# Changing a nanobody against quinol monooxygenase

Target, quinol monooxygenase from an unclassified Rhizobium: MKRPYKFIVTIELVPGTRDEILARAPDVQARTRAETGCLSYDCFTCTDDPNRLVFVEAWRDETAYAEHLLQEHTQRFLEFYEPFHRSFIFETITADT

Starting nanobody, numbered sequentially rather than by an antibody scheme: QVQLQESGGGLVQAGGSLRLSCAASGTISKYNSMGWYRQAPGKQREWVAGIFLFGLTLYADFVKGRFTISRDNAKNTVFLQMNSLKPEDTAVYYCNRVEYNDDKPQRPWGKGTQVTVSS

The predicted pose of the binder on its target:
């Protein structure tokens, strides 16, 4: 059995663009959570930094995440989001045995 | 408008190595997943490897541990490093976008690059 594929993406936004992203977050979350391989998918805001977003994701395996990346709703959101971020940090979560 | 050109194929002895290149003529979004496929005479084209966002790579079981896919976004190029080649790896190799659902029209295939592995 493959391990769950879990990770955190911390995003620094271009100032003034937060509401544009957040307006779309409910739909993206709903469509993503409906994917068979999605275990969890949550977008978080920082309480005192309006330019920071965090996505915390868990997928059945790496293949499930790859399938997610190929979905039309995923591609549309990523292309929309591209001009509104300055940087991101991607960090996988590995359970120690 | 984006055209893909495969190169780097050739004739090699079993156990040898080759590095294939897939050059794009236009800009490919970093969010598009890219892959290598192969087709031997009389067989269906089969997926070999894919490269996805955040450096995620996946491989077909028959090449796992022997092939490595990589991507240079600055050069609009995807590579396939092929090690420990076997005669059954003989095929024309193609690169293309990876599609989840085969019911949608695929992007046109290029001419590919011939890989021939002699015993």
């Amino acid at each position: 059995m493959k391990r769950p594929y879990k990770f955190i993406v911390t995003i620094e936004l271009v100032p003034g663009t937060r509401d544009e992203i957040l307006a779309r977050a409910p739909d993206v979350q709903a469509r993503t959570r409906a994917e068979t391989g999605c275990l969890s998918y949550d977008c978080f805001t920082c309480t005192d930094d309006p330019n920071r977003l965090v996505f915390v994701e868990a997928w059945r395996d790496e293949t499930a995440y790859a399938e997610h990346l190929l979905q039309e709703h995923t591609q549309r959101f990523l292309e929309f989001y591209e001009p509104f971020h300055r940087s991101f940090i991607f960090e996988t979560i590995t359970a120690d045995t | 408008q984006v055209q893909l050109q495969e190169s780097g194929g050739g004739l090699v002895q079993a156990g040898g190595s080759l590095r294939l290149s897939c050059a794009a003529s236009g800009t490919i979004s970093k969010y598009n997943s890219m892959g290598w496929y192969r087709q031997a005479p009389g067989k269906q084209r089969e997926w070999v490897a894919g490269i996805f966002l955040f450096g995620l790579t996946l491989y077909a079981d028959f090449v796992k541990g022997r092939f490595t896919i990589s991507r240079d976004n600055a050069k609009n190029t995807v590579f396939l490093q092929m090690n420990s080649l076997k005669p059954e790896d003989t095929a024309v190799y193609y690169c293309n976008r990876v599609e989840y659902n085969d019911d949608k029209p695929q992007r046109p295939w290029g001419k590919g690059t011939q890989v021939t592995v002699s015993s």

All structures and shifts in binding were predicted by computation, and none was checked by experiment.

## Round 1: p.Tyr31Phe, p.Ser33Pro, p.Tyr100Phe

The starting nanobody was the first template. Its Tyr31, in CDR1, lay against target Leu78 and Glu82, hydrogen-bonding to Glu82 and, through a backbone bond, to Gln75. Binder Ser33 grazed target Leu70, on which Tyr100 of CDR3 rested.

With these changes, binding was predicted to be poorer, and the template stayed. Phe31 met target Glu79 and Glu82 without the hydrogen bonds, while Pro33 and Phe100 lay against Leu70. Binder Leu56 reached target Tyr65, but binder Leu53 left target Leu69. No single cause could be isolated.

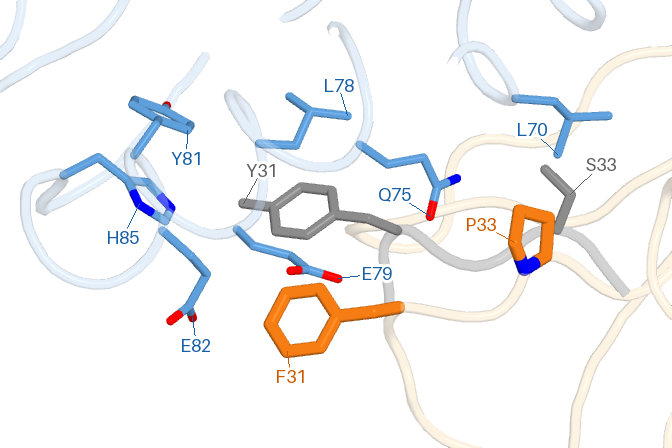
The p.Tyr31Phe and p.Ser33Pro changes, old side chains gray and new ones orange, with target residues including Leu70, Gln75 and Glu82 in blue. The close-ups each come from a single predicted structure, whose polar contacts are dashed; the text follows the consensus of the predictions, so the two can differ.

## Round 2: p.Ser33Pro

Binder Ser33, which only brushed target Leu70, was now changed alone.

The calculation suggested better binding, and this variant became the template. Pro33 settled against Leu70, its nonpolar ring probably suiting leucine better than a hydroxyl had; proline may also have stiffened CDR1. The loss in round 1 therefore seemed to involve one or both phenylalanines.

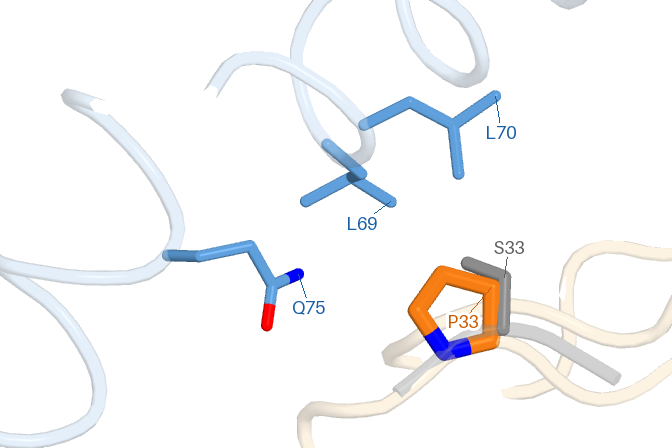
The p.Ser33Pro change beside target Leu69, Leu70 and Gln75.

## Round 3: p.Tyr31Phe, p.Asn32Tyr, p.Pro33Gly, p.Gly55Asp

Binder Tyr31 contacted target Gln75, Leu78, Tyr81 and Glu82. Its neighbour Asn32 hydrogen-bonded to Gln75, and Pro33 covered target Leu70. Gly55 in CDR2 had no lasting contact.

Once changed, the binder was expected to grip more loosely than the template, which was kept. Phe31 lost Gln75 but reached target His85 and Phe88, Tyr32 bonded to target Glu79, and neither Gly33 nor Asp55 held a contact. Removing the helpful proline probably contributed.

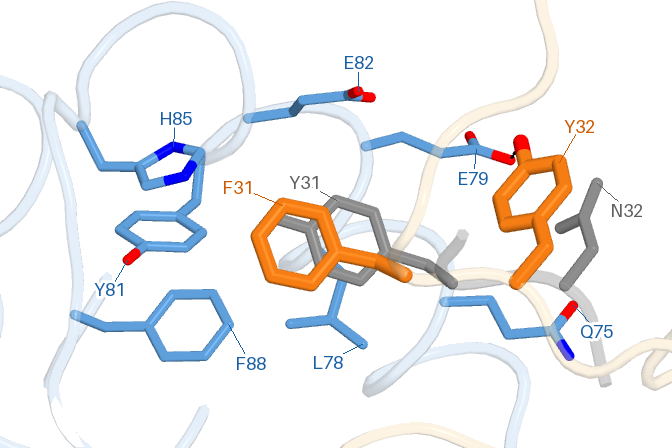
The p.Tyr31Phe and p.Asn32Tyr changes near target Gln75, Glu79, Glu82 and His85.

## Round 4: p.Phe52Ile, p.Phe54Asp, p.Tyr100Trp

In CDR2, Phe52 lay across target Ala66, Leu69 and Leu70, and Phe54 sat among target Val9, Tyr65, Phe88 and Phe90. Binder Tyr100 touched target Leu70 and hydrogen-bonded to Gln71.

Making these changes sent predicted binding sharply down, and they were dropped. No reliable bound arrangement emerged, so new contacts could not be read. A plausible cause was charged Asp54, which would be costly to bury among hydrophobic residues.

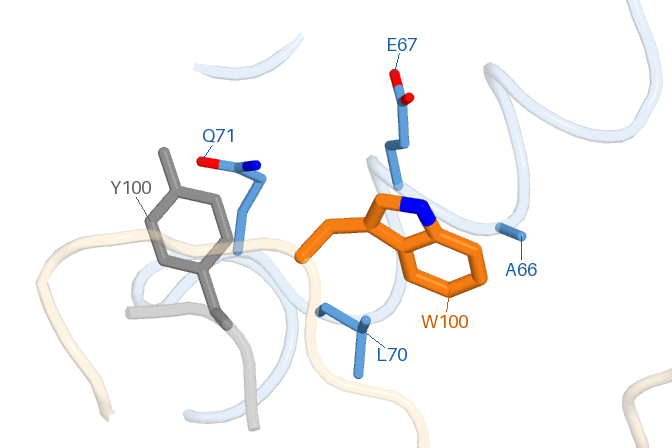
The p.Tyr100Trp change with target Ala66, Glu67, Leu70 and Gln71.

## Round 5: p.Lys30Arg, p.Leu53Met, p.Tyr100Phe

Binder Lys30 skimmed target Glu82, His85 and Phe88. Binder Leu53 pressed on target Leu69 and Leu78, and Tyr100 on target Leu70 and Gln71.

These changes yielded a much looser binder in the prediction and were discarded. Arg30 and Phe100 had no stable partners, Met53 kept only Leu78, and binder Phe54 lost target Tyr65. The scattered losses suggested a poorer fit across the interface.

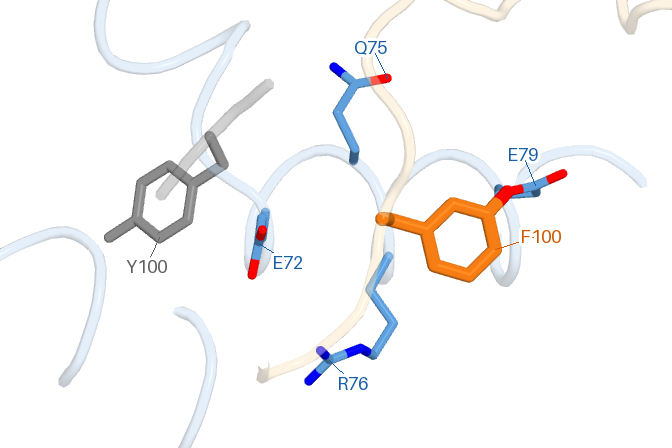
The p.Tyr100Phe change, with the old binder laid onto the new pose, near target Glu72, Gln75, Arg76 and Glu79.

## Round 6: p.Lys30Ser, p.Tyr31Phe, p.Phe54Tyr

Binder Lys30 made only glancing contacts, Tyr31 bonded to target Gln75 and Glu82, and Phe54 occupied the hydrophobic patch of target Val9, Tyr65, Phe88 and Phe90.

The variant showed better predicted binding and became the template. Ser30 had no steady partner, Phe31 lay on target Tyr81, Glu82 and His85, and Tyr54 kept the patch. New hydrogen bonds, from binder Ser29 to Glu82 and binder Arg97 to Gln75, may have compensated for those of Tyr31. Phe31 had now appeared in both better and poorer variants, a reminder not to judge one change by its group.

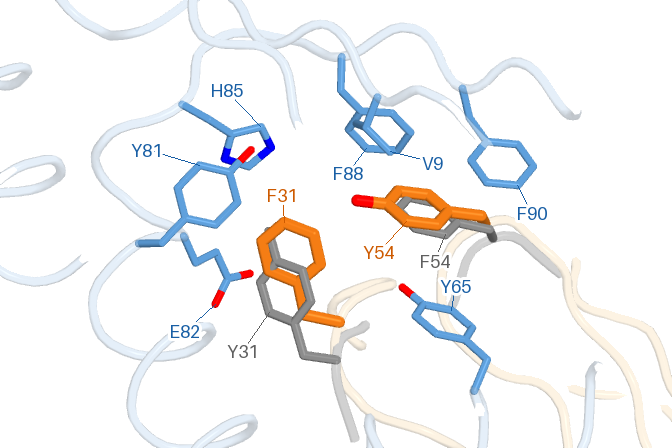
The p.Tyr31Phe and p.Phe54Tyr changes among target Val9, Tyr65, Tyr81, His85 and Phe90.

## Round 7: p.Ser29Thr, p.Phe52Leu, p.Tyr54Ile

Binder Ser29 bonded to target Glu82, Phe52 covered target Ala66, Leu69 and Leu70, and Tyr54 filled the hydrophobic patch.

With these changes, binding was expected to be far poorer, so the template stood. The variant could not be placed with confidence. Leucine and isoleucine are both nonpolar, which hinted that the size or flatness of the lost rings mattered.

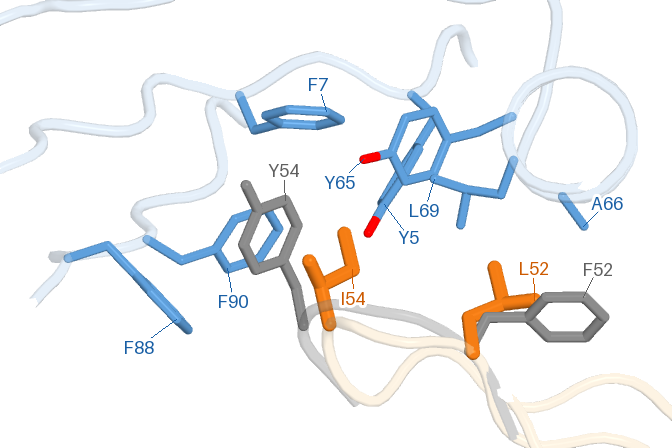
The p.Tyr54Ile and p.Phe52Leu changes, laid onto the template's pose, near target Tyr65, Leu69, Phe88 and Phe90.

## Round 8: p.Phe31Thr, p.Leu53Glu, p.Tyr54Arg, p.Arg97Lys

Binder Phe31 touched target Tyr81, Glu82 and His85, Leu53 met target Leu69 and Leu78, and Tyr54 held the patch. Binder Arg97 bonded to target Gln75 and formed a salt bridge with Glu79.

Modelling suggested far poorer binding, and nothing was carried forward. There was no dependable complex to inspect, but charges at binder positions 53 and 54 probably suited their nonpolar surroundings badly.

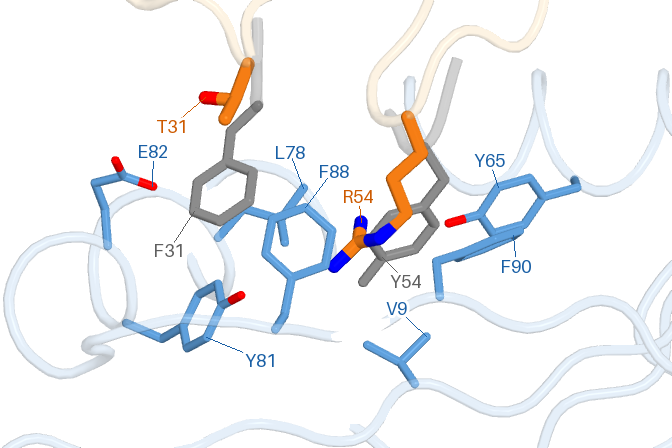
The p.Tyr54Arg and p.Phe31Thr changes with target Tyr65, Tyr81, Glu82 and Phe88.

## Round 9: p.Phe52Val, p.Tyr54Met, p.Arg97Glu

Binder Phe52 rested on target Ala66, Leu69 and Leu70, Tyr54 spanned the patch, and Arg97 engaged target Gln75 and Glu79.

Once altered, the binder was predicted to hold far more loosely than the template, which remained. Val52 kept its predecessor's partners, but Met54 reached only target Phe90, and Glu97 had no stable contact. Flexible methionine seemed a poor substitute for a ring, and Glu79 may have repelled Glu97.

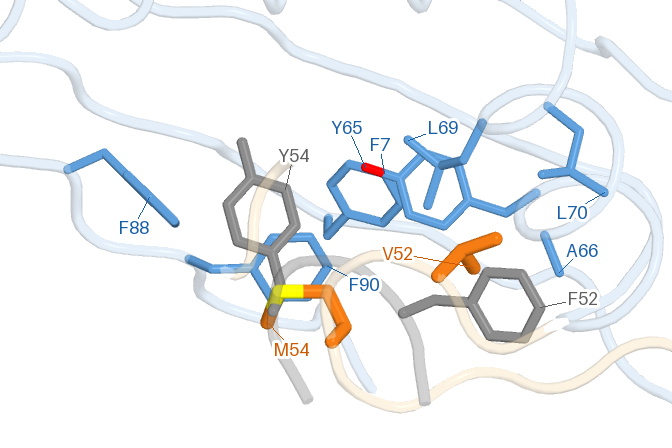
The p.Tyr54Met and p.Phe52Val changes beside target Ala66, Leu69, Leu70 and Phe90.

## Round 10: p.Phe31Arg, p.Pro33Val, p.Leu56Phe, p.Tyr100Pro

Binder Phe31 lay on target Tyr81, Glu82 and His85, and Leu56 on target Glu62 and Ala66. Binder Pro33 and Tyr100 shared target Leu70.

When these changes were made, computed binding fell steeply, and they were set aside. Without a trustworthy pose, contacts could not explain the fall. Losing one proline and adding another might have reshaped CDR1 and CDR3.

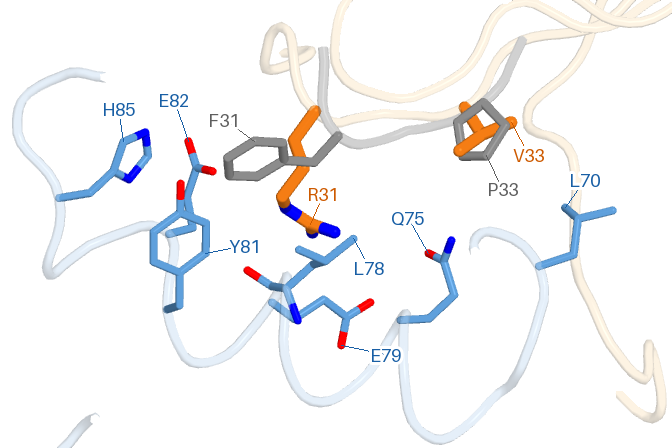
The p.Phe31Arg and p.Pro33Val changes near target Leu70, Tyr81, Glu82 and His85.

## Round 11: p.Tyr54Thr

Only binder Tyr54 changed, the residue nestled among target Val9, Tyr65, Phe88 and Phe90.

This yielded a far looser binder in the model, and the template was retained. No convincing pose remained. Small, polar threonine presumably could not cover the patch, and this isolated result supported suspecting position 54 in rounds 4, 7, 8 and 9.

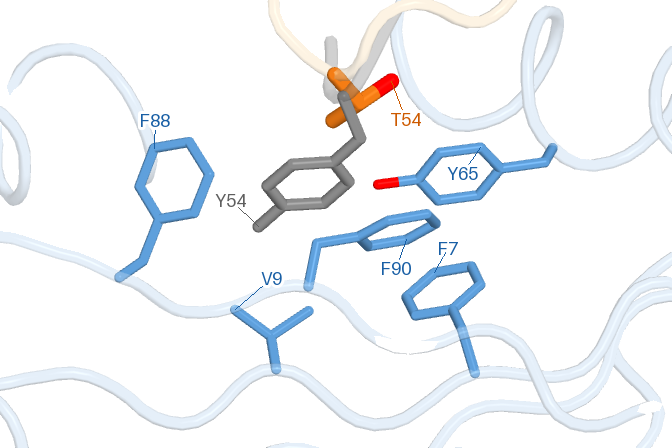
The p.Tyr54Thr change, laid onto the template's pose, with target Phe7, Val9, Tyr65, Phe88 and Phe90.

## Round 12: p.Pro33Tyr, p.Phe52Ile, p.Glu99Val

Binder Pro33 and Phe52 both leaned on target Leu70, with Phe52 also covering Ala66 and Leu69. Binder Glu99 scarcely reached Leu70.

The variant showed far poorer predicted binding and was not kept. Tyr33 met Leu69 and Leu70, Ile52 met target Tyr65 and Leu69, and Val99 had no steady contact. The binder shifted, bringing its Trp47 onto the target while its Leu53 lost its packing and Ser29 its hydrogen bond. Bulky Tyr33 may have forced the move.

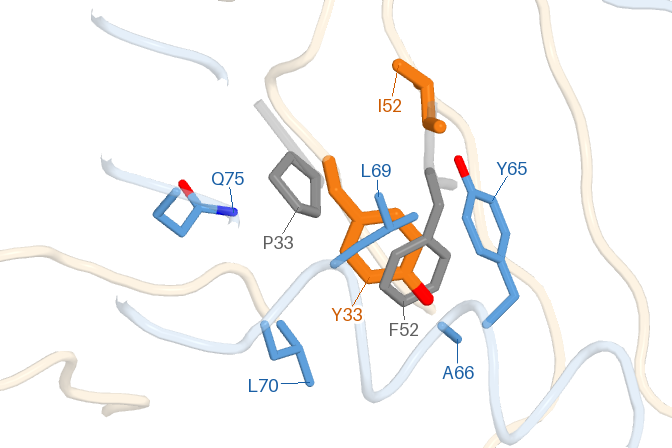
The p.Phe52Ile and p.Pro33Tyr changes beside target Tyr65, Ala66, Leu69 and Leu70.

## Round 13: p.Asn32Lys, p.Glu99Val, p.Tyr100Lys

Binder Asn32 by now had no stable partner, Glu99 grazed target Leu70, and Tyr100 rested on target Leu70 and Gln71.

With these changes, binding was predicted to be better, giving a new template. Lys32 hydrogen-bonded to target Gln75 as binder Arg97 lost that bond, while Val99 and Lys100 made only faint contact. The contacts did not explain the gain well. Each change made the binder more positive, however, which may have suited this glutamate-rich site.

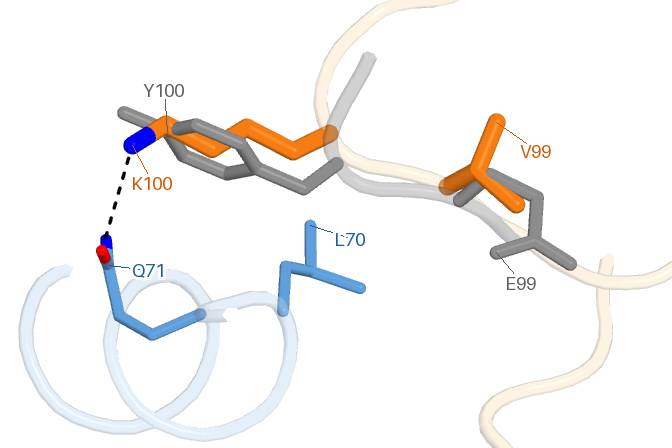
The p.Tyr100Lys and p.Glu99Val changes near target Leu70 and Gln71.

## Round 14: p.Ser30Lys, p.Phe52Tyr, p.Lys104Leu, p.Arg107Leu

Binder Ser30 brushed target Glu82, and Phe52 covered target Ala66, Leu69 and Leu70. Lys104 and Arg107 in CDR3 had no lasting contacts.

The calculation pointed to better binding, and the variant became the template. Lys30 hydrogen-bonded to target His85 and lay against Phe88, Tyr52 kept Ala66 and Leu69, and Leu104 reached target Glu72 and Gln75. Leu107 stayed unengaged, and binder Tyr54 added target Phe7. The broader interface probably helped, although no change was isolated.

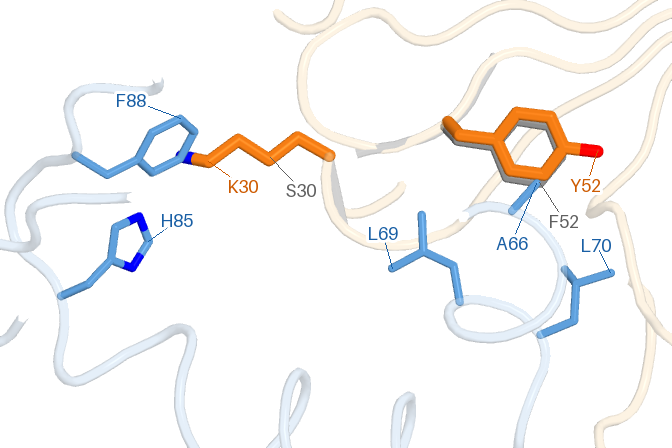
The p.Phe52Tyr and p.Ser30Lys changes with target Ala66, Leu69, His85 and Phe88.

## Round 15: p.Tyr54Phe, p.Arg97Phe, p.Lys100Arg, p.Leu104Ala

Binder Tyr54 filled the patch, Arg97 skimmed target Gln75, Lys100 lay on target Leu70, and Leu104 touched target Glu72 and Gln75.

Once changed, the binder was expected to grip less tightly, and the template held. Phe54 and Arg100 preserved their positions' contacts, but Ala104 did not. Binder Lys30 also left target Phe88, and binder Lys32 lost a salt bridge to target Glu79. These losses seemed likelier causes than the missing hydroxyl at position 54.

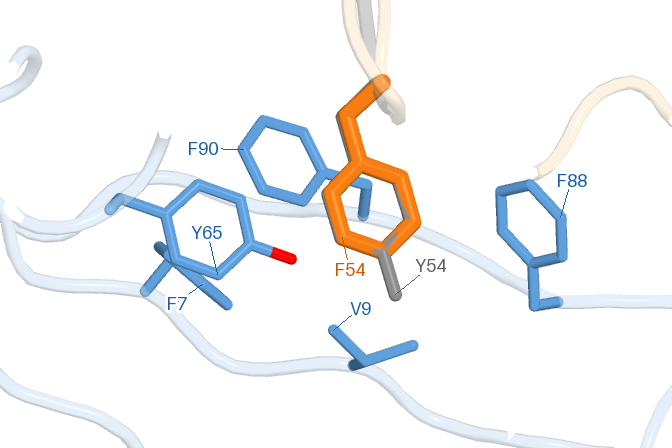
The p.Tyr54Phe change among target Phe7, Val9, Tyr65, Phe88 and Phe90.

## Round 16: p.Tyr54Arg, p.Leu56Met, p.Leu58Ile

Binder Tyr54 sat in the patch, Leu56 rested on target Glu62, and Leu58 lightly touched target Glu62, Thr63 and Ala66.

Making these changes drove predicted binding far down, and they were rejected. No reliable pose was found. As in round 8, a charged arginine facing the hydrophobic patch was the leading suspect.

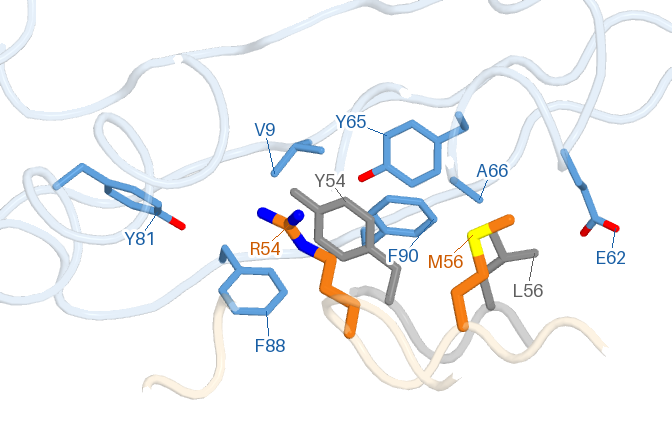
The p.Tyr54Arg and p.Leu56Met changes near target Glu62, Tyr65, Phe88 and Phe90.

## The resulting design

The round 14 template was the best overall, with a confidently modelled interface and far better predicted binding than the start. It carried p.Tyr31Phe, p.Asn32Lys, p.Ser33Pro, p.Phe52Tyr, p.Phe54Tyr, p.Glu99Val, p.Tyr100Lys, p.Lys104Leu and p.Arg107Leu.

Final nanobody: QVQLQESGGGLVQAGGSLRLSCAASGTISKFKPMGWYRQAPGKQREWVAGIYLYGLTLYADFVKGRFTISRDNAKNTVFLQMNSLKPEDTAVYYCNRVVKNDDLPQLPWGKGTQVTVSS

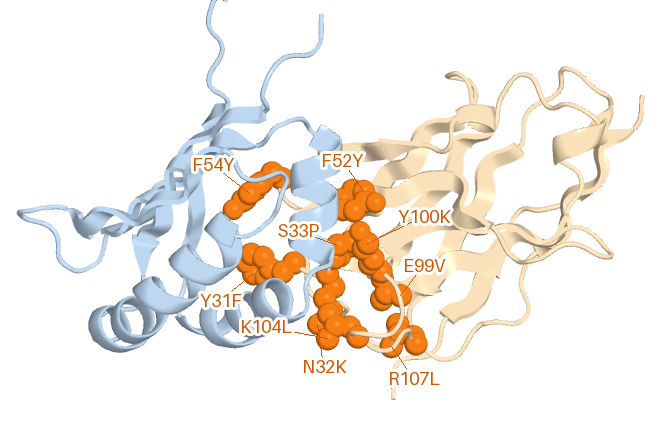
The whole final complex, target pale blue and binder pale orange, with side chains that differ from the start as orange spheres.

## What this target wanted from a binder

Above all, the predictions favored tyrosine or phenylalanine at binder position 54, against target Phe7, Val9, Tyr65, Phe88 and Phe90. They also favored proline at binder position 33, against target Leu70. Only these positions were tested alone.

Grouped changes suggested keeping an aromatic residue at binder position 52 and leucine at 53, both beside target Leu69, and a ring at 31, against target Tyr81 and its neighbours. Around this core, the favored design paired binder Ser29 with target Glu82, Lys30 with target His85 and Lys32 with target Glu79. In CDR3, Val98 and Lys100 covered target Leu70, and Leu104 reached target Glu72 and Gln75.

The predictions argued most strongly against removing the ring at position 54, since every variant lacking it fared far worse. With less certainty, they disfavored aliphatic residues at 52, nonaromatic residues at 31, and replacing Pro33 or Leu53.